Researcher: The target is a SUF system NifU family Fe-S cluster assembly protein from Spirochaetales.

Target sequence: MTIEDELYREIILDNYKSKKNRGTLENATLKSEGANPSCGDELELFVELDGKTIKRATYEGAGCSICCASANMLCDAVSGRDLDEVRDVLRRFKAMLLEGGDADFPDELSDLEAMEGVKQYPVRIKCALLSWSTLELMLRKNEDAPQPGAQ

Starting minibinder: PSEEELERYVRENFPELDFGDPGYSEEGRRLAMEFFYYAYRDRERAREILEELRRKGYKGLANQARYFLESQ

Computed backbone of the complex, before any changes:
Amino acid sequence: MTIEDELYREIILDNYKSKKNRGTLENATLKSEGANPSCGDELELFVELDGKTIKRATYEGAGCSICCASANMLCDAVSGRDLDEVRDVLRRFKAMLLEGGDADFPDELSDLEAMEGVKQYPVRIKCALLSWSTLELMLRKNEDAPQPGAQ
Amino acid sequence: PSEEELERYVRENFPELDFGDPGYSEEGRRLAMEFFYYAYRDRERAREILEELRRKGYKGLANQARYFLESQ
């Protein structure tokens, strides 16, 4: 076990234990659920979307430390960002885990790099991706919803 | 059964499960392995263990056990 491996483990545990982004969101405009039964992961994701900006994201759930840590990281990564930026982060995170992409994120998102090591445990990749897949589904549903004419 | 027996049984019969998650307590991990040990041996005992996992607040492990029972 290297010093780098221990640092990534600590980052994951800190995000797992964090209560910063845990809870329902009273002003949520979008809500989606996800599950990964093999690891016992259950997730609800709450998003307050204002125009094309995510004002805040929170989650509730139970599961392994990887799933919960990833959900906390996701909420930090998307809160206060517009959807184009959010989709870029989502694409880069998935590429890091699934396609050999670089673990290279801005300093404020550098915690995401700790998840690169999850690639060594294929079962855990689903845990790391659950919240991000839930977000992707949420945003896709929002795009497909009939839009009332508001002028 | 001893912890070594539980670990061997789970490794041999449920190789897709990984109870080495750093967020699991020793008690929760042992109870979860006992759940899977009894799942095909004594369903009533397995359900009692599921309830103990739930009561002690090991929610992720309890979910894993519940989902397994639901899939059977």
């Amino acid at each position: 076990m290297t010093i780098e491996d221990e640092l990534y483990r600590e980052i994951i545990l800190d995000n797992y234990k964090s209560k910063k982004n845990r809870g329902t969101l009273e002003n949520a405009t979008l809500k989606s659920e996800g599950a990964n039964p093999s690891c016992g992961d259950e997730l609800e994701l709450f998003v307050e979307l204002d125009g094309k900006t995510i004002k805040r994201a929170t989650y509730e759930g139970a599961g392994c430390s990887i799933c919960c840590a990833s959900a906390n990281m996701l909420c930090d990564a998307v809160s206060g960002r517009d959807l184009d930026e959010v989709r870029d982060v989502l694409r880069r995170f998935k590429a890091m885990l699934l396609e050999g992409g670089d673990a290279d994120f801005p300093d404020e998102l550098s915690d995401l790099e700790a998840m690169e090591g999850v690639k060594q445990y294929p079962v855990r990749i689903k845990c790391a991706l659950l919240s991000w897949s839930t977000l992707e589904l949420m945003l896709r549903k929002n795009e497909d919803a009939p839009q009332p004419g508001a002028q | 059964p001893s912890e070594e027996e539980l670990e061997r049984y789970v490794r041999e019969n449920f190789p897709e499960l990984d109870f080495g998650d750093p967020g699991y307590s020793e008690e929760g991990r042992r109870l979860a392995m006992e759940f899977f040990y009894y799942a095909y041996r004594d369903r009533e005992r397995a359900r009692e263990i599921l309830e103990e996992l739930r009561r002690k607040g090991y929610k992720g492990l309890a979910n894993q056990a519940r989902y397994f029972l639901e899939s059977q």

Modeller: All structures and outcomes here come from computation, not from experiment.

Researcher: Binder loop residue Asp18 lies against target Arg124, forming a salt bridge and a backbone hydrogen bond. How does p.Asp18Tyr affect affinity?

Modeller: Predicted affinity decreases, so the starting design stays. The candidate has no reliable pose, though losing the charge pairing may contribute.

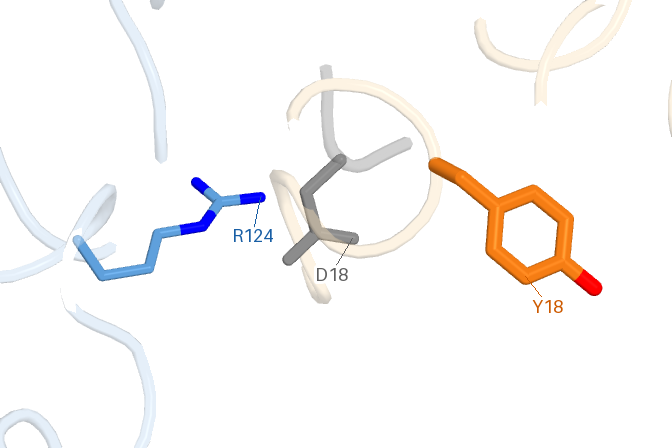
The p.Asp18Tyr swap overlaid on the earlier pose near target Arg124, with the old side chain gray, the new one orange and target residues blue. Each close-up shows one of several predicted models, with close polar atoms joined by dashes; only those that persist from model to model count as bonds in the text.

Researcher: Tyr67, in binder helix 4, touches target Pro37, Gly40 and Glu42, hydrogen bonding to that glutamate. Does p.Tyr67Thr help or harm?

Modeller: It harms predicted binding. The pose is uncertain, but threonine is probably too short to span those residues.

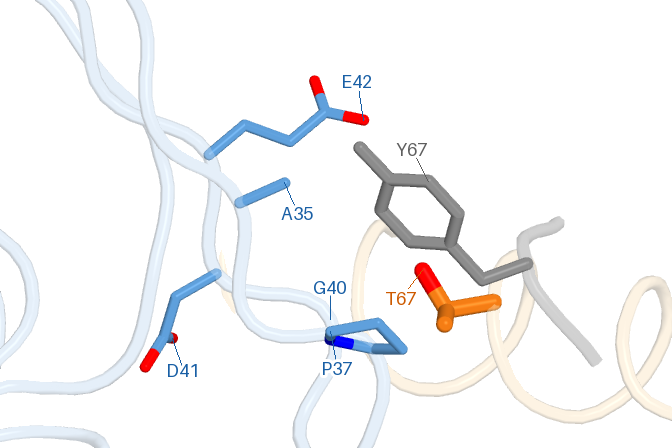
The p.Tyr67Thr swap near target Pro37, Gly40 and Glu42.

Researcher: Is p.Tyr67Glu, replacing the same ring, a gain-of-binding swap?

Modeller: No, it is predicted to lose binding. Its contacts are unresolved, but a carboxylate could repel target Glu42 where tyrosine offers a hydrogen bond.

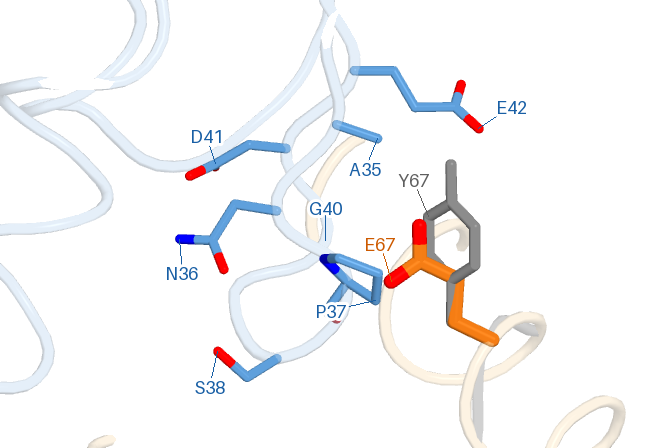
The p.Tyr67Glu swap overlaid on the earlier pose near target Pro37 and Glu42.

Researcher: Gln64, in binder helix 4, touches target Ser38 and Cys39 and hydrogen bonds to the Ser38 backbone. How does the p.Gln64Asp candidate bind?

Modeller: More weakly than the starting design, by prediction, and without a dependable pose. Aspartate is shorter and lacks the amide donor, which may matter here.

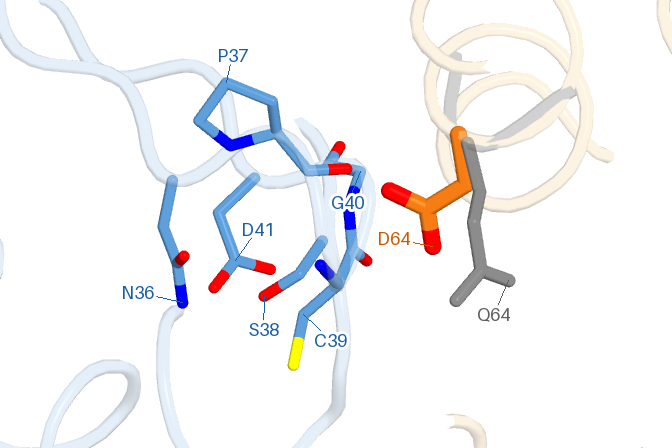
The p.Gln64Asp swap overlaid on the earlier pose near target Ser38 and Cys39.

Researcher: Binder loop residue Asp21 touches target Cys64, hydrogen bonds to Ser65 and forms a salt bridge with Arg124. Asn63, in binder helix 4, hydrogen bonds to target Gly40 and Glu42. Does p.Asp21Gln with p.Asn63Lys improve recognition?

Modeller: No, predicted recognition worsens, and the placement is unclear. Longer side chains may disrupt closely fitted hydrogen bonds, but neither swap can be blamed alone.

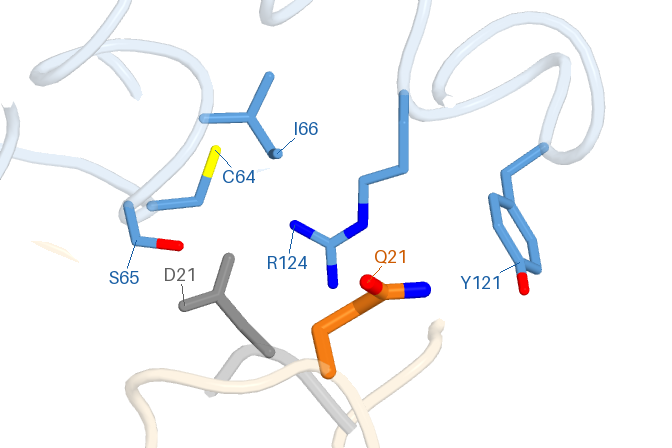
The p.Asp21Gln swap overlaid on the earlier pose near target Cys64, Ser65 and Arg124.

Researcher: True or false: p.Tyr67Ala, removing the ring that meets target Pro37, Gly40 and Glu42, costs binding.

Modeller: True, modelled binding is lost. No trustworthy pose emerges, but a methyl group presumably replaces neither the ring's surface nor its hydroxyl.

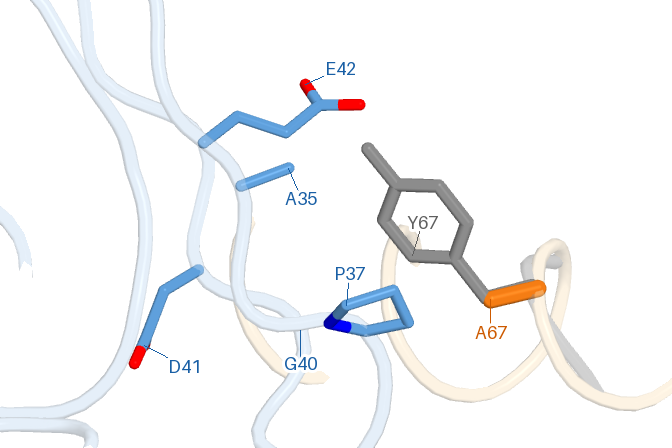
The p.Tyr67Ala swap overlaid on the earlier pose near target Pro37, Gly40 and Glu42.

Researcher: Binder loop residue Gly23 only grazes target Leu13, Tyr16 and Ser65. What happens to affinity if p.Gly23Val accompanies p.Tyr67Met, at the position facing target Glu42?

Modeller: Computed affinity decreases, leaving the starting design ahead. The geometry is uncertain. Methionine cannot reproduce tyrosine's hydrogen bond, though valine could also disturb the loop.

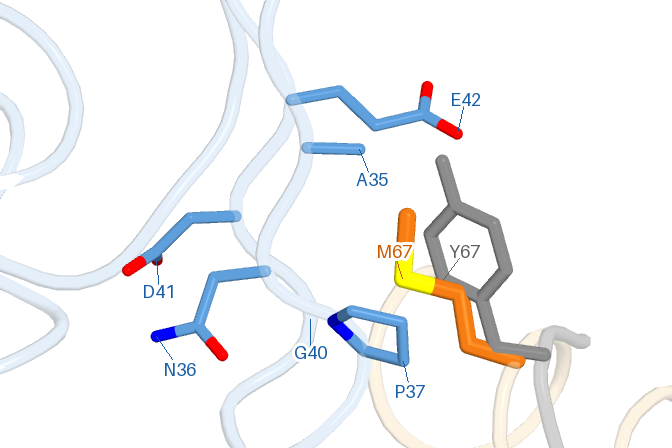
The p.Tyr67Met swap near target Pro37, Gly40 and Glu42.

Researcher: Binder loop residue Leu17 just brushes target Ser38. Tell me plainly whether p.Leu17Lys helps or harms.

Modeller: It helps predicted binding and gives the best design so far. Lys17 hydrogen bonds to the target's Ser38 backbone. That seems to outweigh losses elsewhere: binder Asp18 gives up its backbone bond to target Arg124, and binder Gln64 lets go of Ser38.

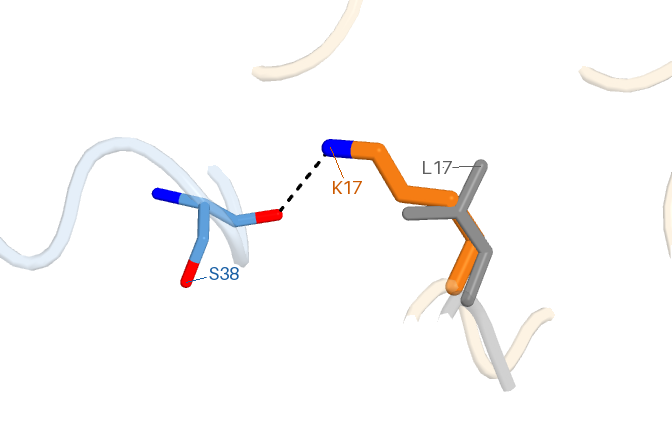
The p.Leu17Lys swap near target Ser38.

Researcher: Binder Asp18 retains its salt bridge to target Arg124, while Gly60 in helix 4 scarcely reaches target Cys39, Gly40, Ala62 and Gly63. Does p.Asp18Pro with p.Gly60Gln gain binding?

Modeller: Yes, a gain is predicted, and both carry forward. Pro18 rests against target Arg124. Gln60 hydrogen bonds to the target's Cys39 backbone and lies along its Ala62, Gly63 and Cys64.

Elsewhere, binder Glu16 gains a backbone bond to target Arg124, binder Asp21 trades target Cys64 for Tyr8, and binder Pro22 leaves target Leu13. Glutamine may fill a gap while proline stiffens the loop, but their contributions cannot be separated.

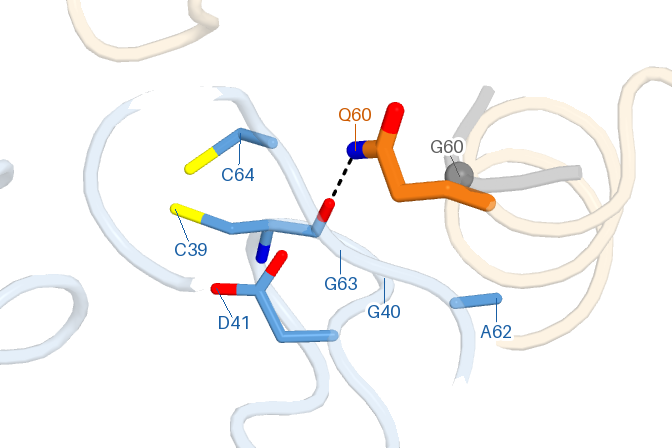
The p.Gly60Gln swap near target Cys39, Ala62, Gly63 and Cys64.

Researcher: Binder Gly23 now makes a backbone hydrogen bond to target Tyr16. How does p.Gly23Ile compare with the best design so far?

Modeller: It is expected to bind far more weakly, with no settled pose. In this arrangement, the loop may be unable to fit a branched side chain and keep that bond.

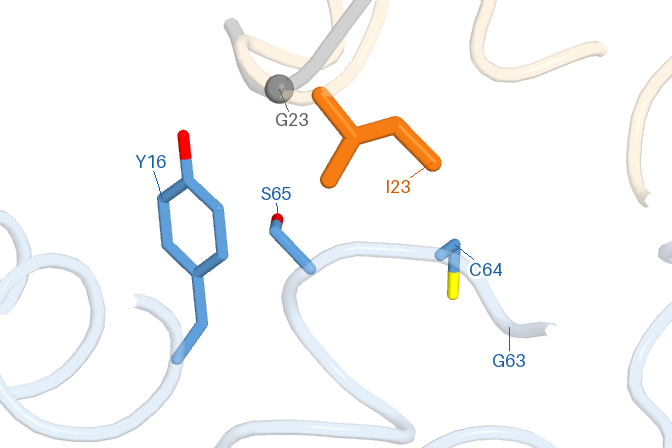
The p.Gly23Ile swap near target Tyr16, Cys64 and Ser65.

Researcher: Binder Lys17 bonds to target Ser38, and binder Gly23 to target Tyr16. Does combining p.Lys17Tyr with p.Gly23Ile improve recognition?

Modeller: No, predicted recognition worsens sharply, and the contacts are unreliable. Tyrosine fails to rescue the isoleucine swap and may also forfeit lysine's bond.

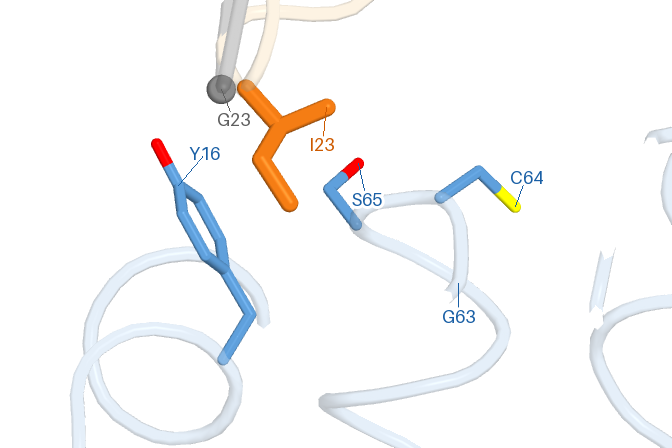
The p.Gly23Ile swap beside target Tyr16, Gly63, Cys64 and Ser65.

Researcher: Binder Gln60 holds the target's Cys39 backbone and Ala62 to Cys64 loop, while binder Gly23 meets target Tyr16. True or false: p.Gly23Glu with p.Gln60Ala costs binding.

Modeller: True, the predicted loss is large. The candidate cannot be placed with confidence. Alanine may reopen the space glutamine fills, or glutamate may disturb the binder loop.

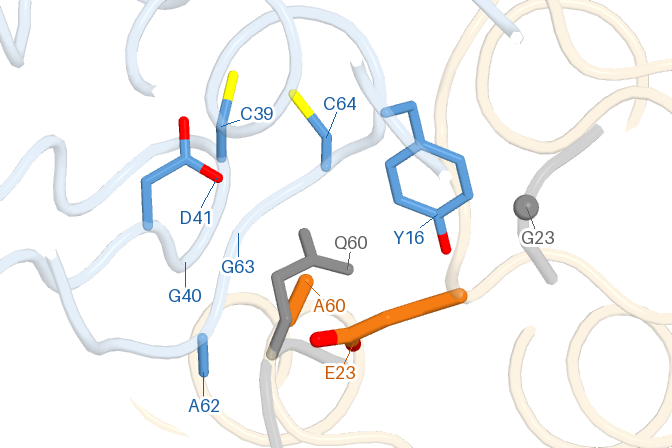
The p.Gln60Ala and p.Gly23Glu swaps overlaid on the earlier pose near target Tyr16, Cys39 and Ala62.

Researcher: Lys59, in binder helix 4, leans on target Ala62. Evaluate p.Lys59Arg.

Modeller: There is no discernible effect on predicted affinity, so it is not kept. Arginine forms a salt bridge with target Glu42 and touches Gly61 and Ala62. Binder Pro22 regains target Leu13, but binder Asn63 stops resting against Glu42, so the changes may cancel.

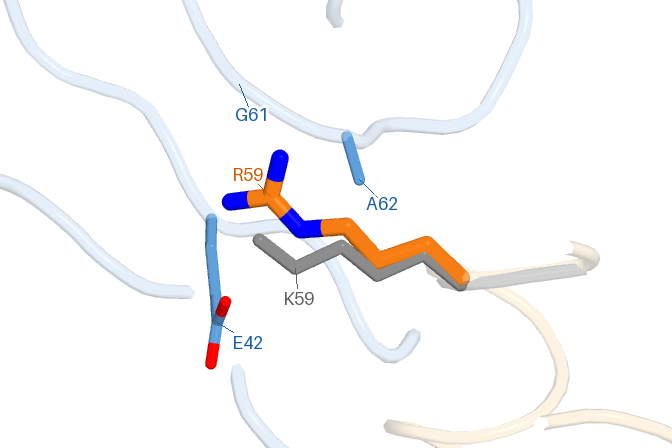
The p.Lys59Arg swap near target Glu42, Gly61 and Ala62.

Researcher: Binder Lys59 still touches target Ala62, and binder Gln64 touches target Cys39. Does p.Lys59His with p.Gln64Ile help or harm?

Modeller: The pair helps modelled binding, and both join the best design so far. His59 hardly reaches Ala62, while Ile64 keeps the Cys39 contact. A nonpolar side chain may suit cysteine better, but the contacts do not clearly explain the gain or assign it to either swap.

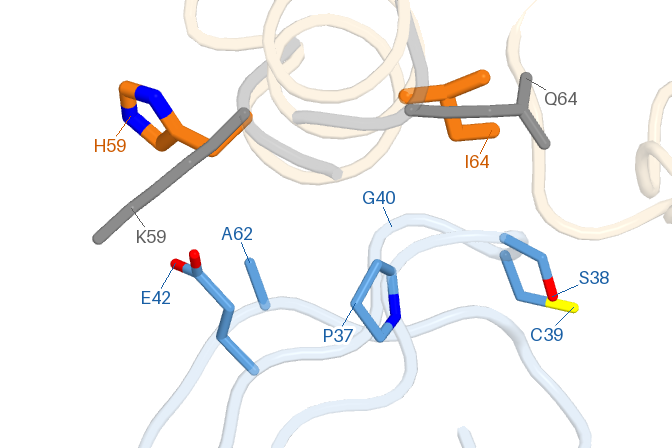
The p.Gln64Ile and p.Lys59His swaps near target Cys39 and Ala62.

Researcher: Binder Gly23 now only skims target Tyr16. Is p.Gly23Ile a gain-of-binding swap in this background?

Modeller: Yes, it gains predicted binding and is kept. Ile23 nestles against target Tyr16, Cys64 and Ser65, and binder Glu16 picks up target Val123. The same swap is strongly unfavorable before His59 and Ile64 arrive. With them, glycine's backbone bond is already gone, so perhaps a shifted loop leaves room for isoleucine and less to lose.

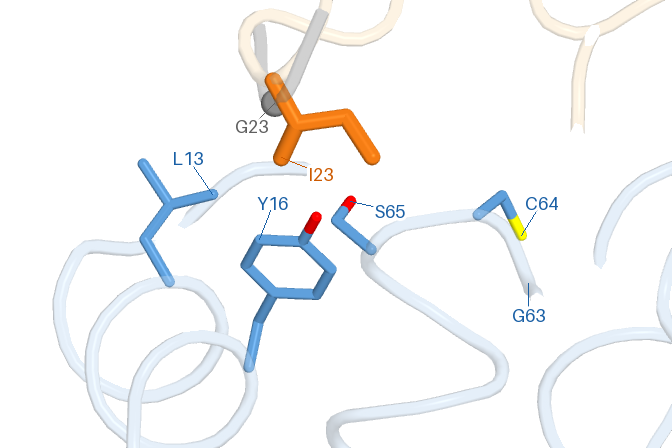
The p.Gly23Ile swap near target Leu13, Tyr16, Cys64 and Ser65.

Researcher: Binder Pro18 now sits against target Cys39, and binder Ile23 against target Tyr16, Cys64 and Ser65. Does p.Pro18Tyr with p.Ile23Ser improve recognition?

Modeller: No, computed recognition is far worse, with no convincing pose. Tyrosine may crowd or loosen the loop, while serine probably gives up isoleucine's nonpolar contact.

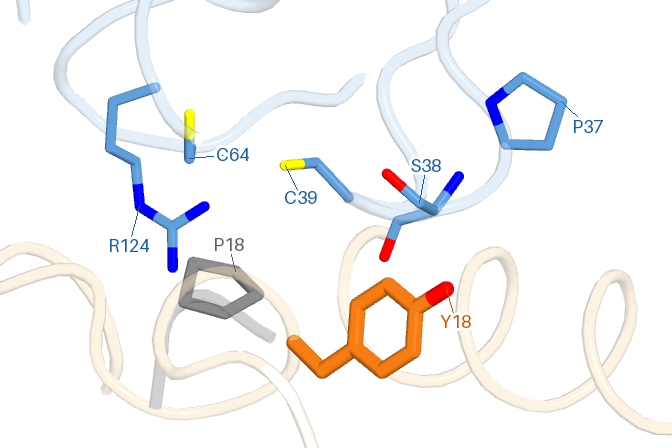
The p.Pro18Tyr swap overlaid on the earlier pose near target Cys39 and Arg124.

Researcher: Binder Asp21 touches target Tyr8 and hydrogen bonds to Ser65's backbone and side chain. Binder Ile64 meets target Cys39. True or false: p.Asp21Glu with p.Ile64Leu costs binding.

Modeller: True, predicted binding falls steeply, and the placement is doubtful. Both swaps preserve chemical character, which suggests that length or branching matters at one or both positions.

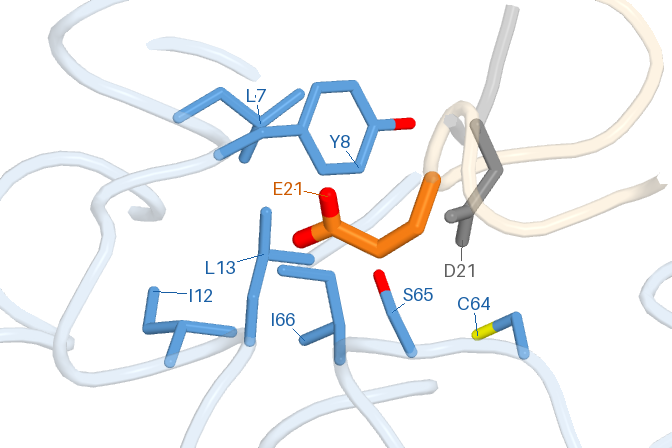
The p.Asp21Glu swap overlaid on the earlier pose near target Tyr8 and Ser65.

Researcher: Binder loop residue Glu16 touches target Val123 and makes a backbone hydrogen bond to Arg124. What does p.Glu16Tyr do to affinity?

Modeller: Predicted affinity decreases greatly. Tyrosine keeps both contacts, so they do not explain the result. Losing negative charge near target Arg124 is one possibility.

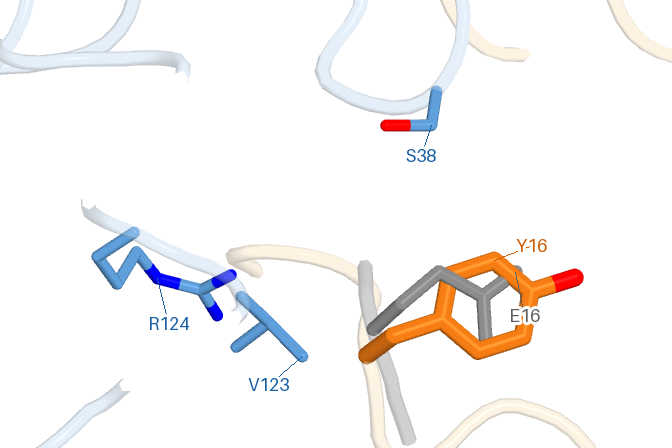
The binder's p.Glu16Tyr swap near target Val123 and Arg124.

Researcher: Binder Ile23 covers target Tyr16, Cys64 and Ser65, and binder Gln60 spans target Cys39 and the Ala62 to Cys64 loop. How does a candidate with p.Ile23Leu and p.Gln60Gly bind?

Modeller: Far more weakly than the best design so far, by prediction, and its pose is unresolved. Glycine removes the bridging side chain and leucine may fit differently, so either could be responsible.

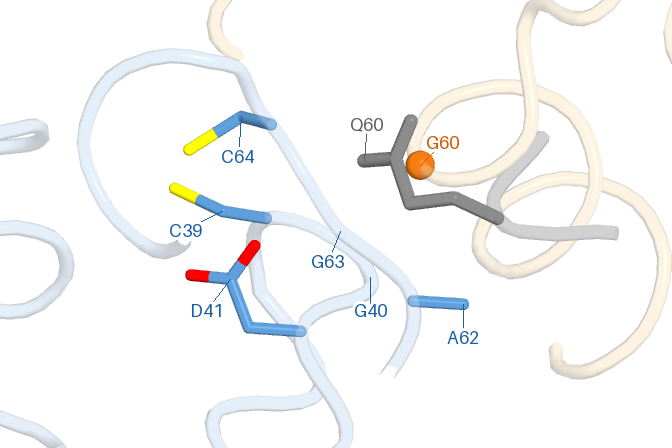
The p.Gln60Gly swap near target Cys39, Ala62, Gly63 and Cys64.

Researcher: Which design is best overall?

Modeller: The one carrying p.Leu17Lys, p.Asp18Pro, p.Gly23Ile, p.Lys59His, p.Gly60Gln and p.Gln64Ile. Its predicted binding is far better than the starting design's, and its interface is confidently modelled.

Final sequence: PSEEELERYVRENFPEKPFGDPIYSEEGRRLAMEFFYYAYRDRERAREILEELRRKGYHQLANIARYFLESQ

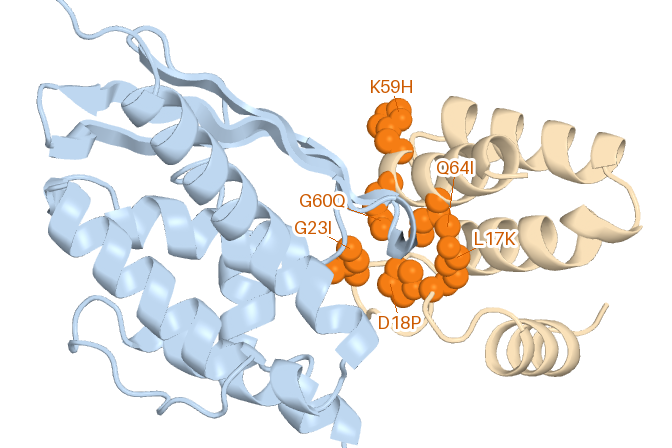
The whole final complex, with the target pale blue, the binder pale orange and side chains that differ from the start as orange spheres.

Researcher: What does this target want from a binder?

Modeller: The predictions favor a closely fitted loop and helix. In the binder loop, they favor Glu16 beside target Val123 and Arg124, a long donor like Lys17 for the target's Ser38 backbone, and compact Pro18 against target Cys39. The binder's short, acidic Asp21 bonds to target Ser65, and its Pro22 meets target Tyr8 and Leu13. Branched, nonpolar Ile23 covers target Tyr16, but is favored only once binder His59 and Ile64 are present.

On binder helix 4, they favor Gln60's amide reaching the target's Cys39 backbone, with nonpolar Ile64 alongside. Binder Asn63, Arg66 and Tyr67 supply hydrogen bonds and positive charge around target Glu42, and the tyrosine ring also covers target Pro37 and Gly40.

The predictions argue against small or acidic replacements for binder Tyr67, aspartate at binder position 64 and tyrosine at binder positions 16 or 18. Lengthening Asp21 or trimming Gln60 also looks unfavorable, although that evidence comes only from paired swaps.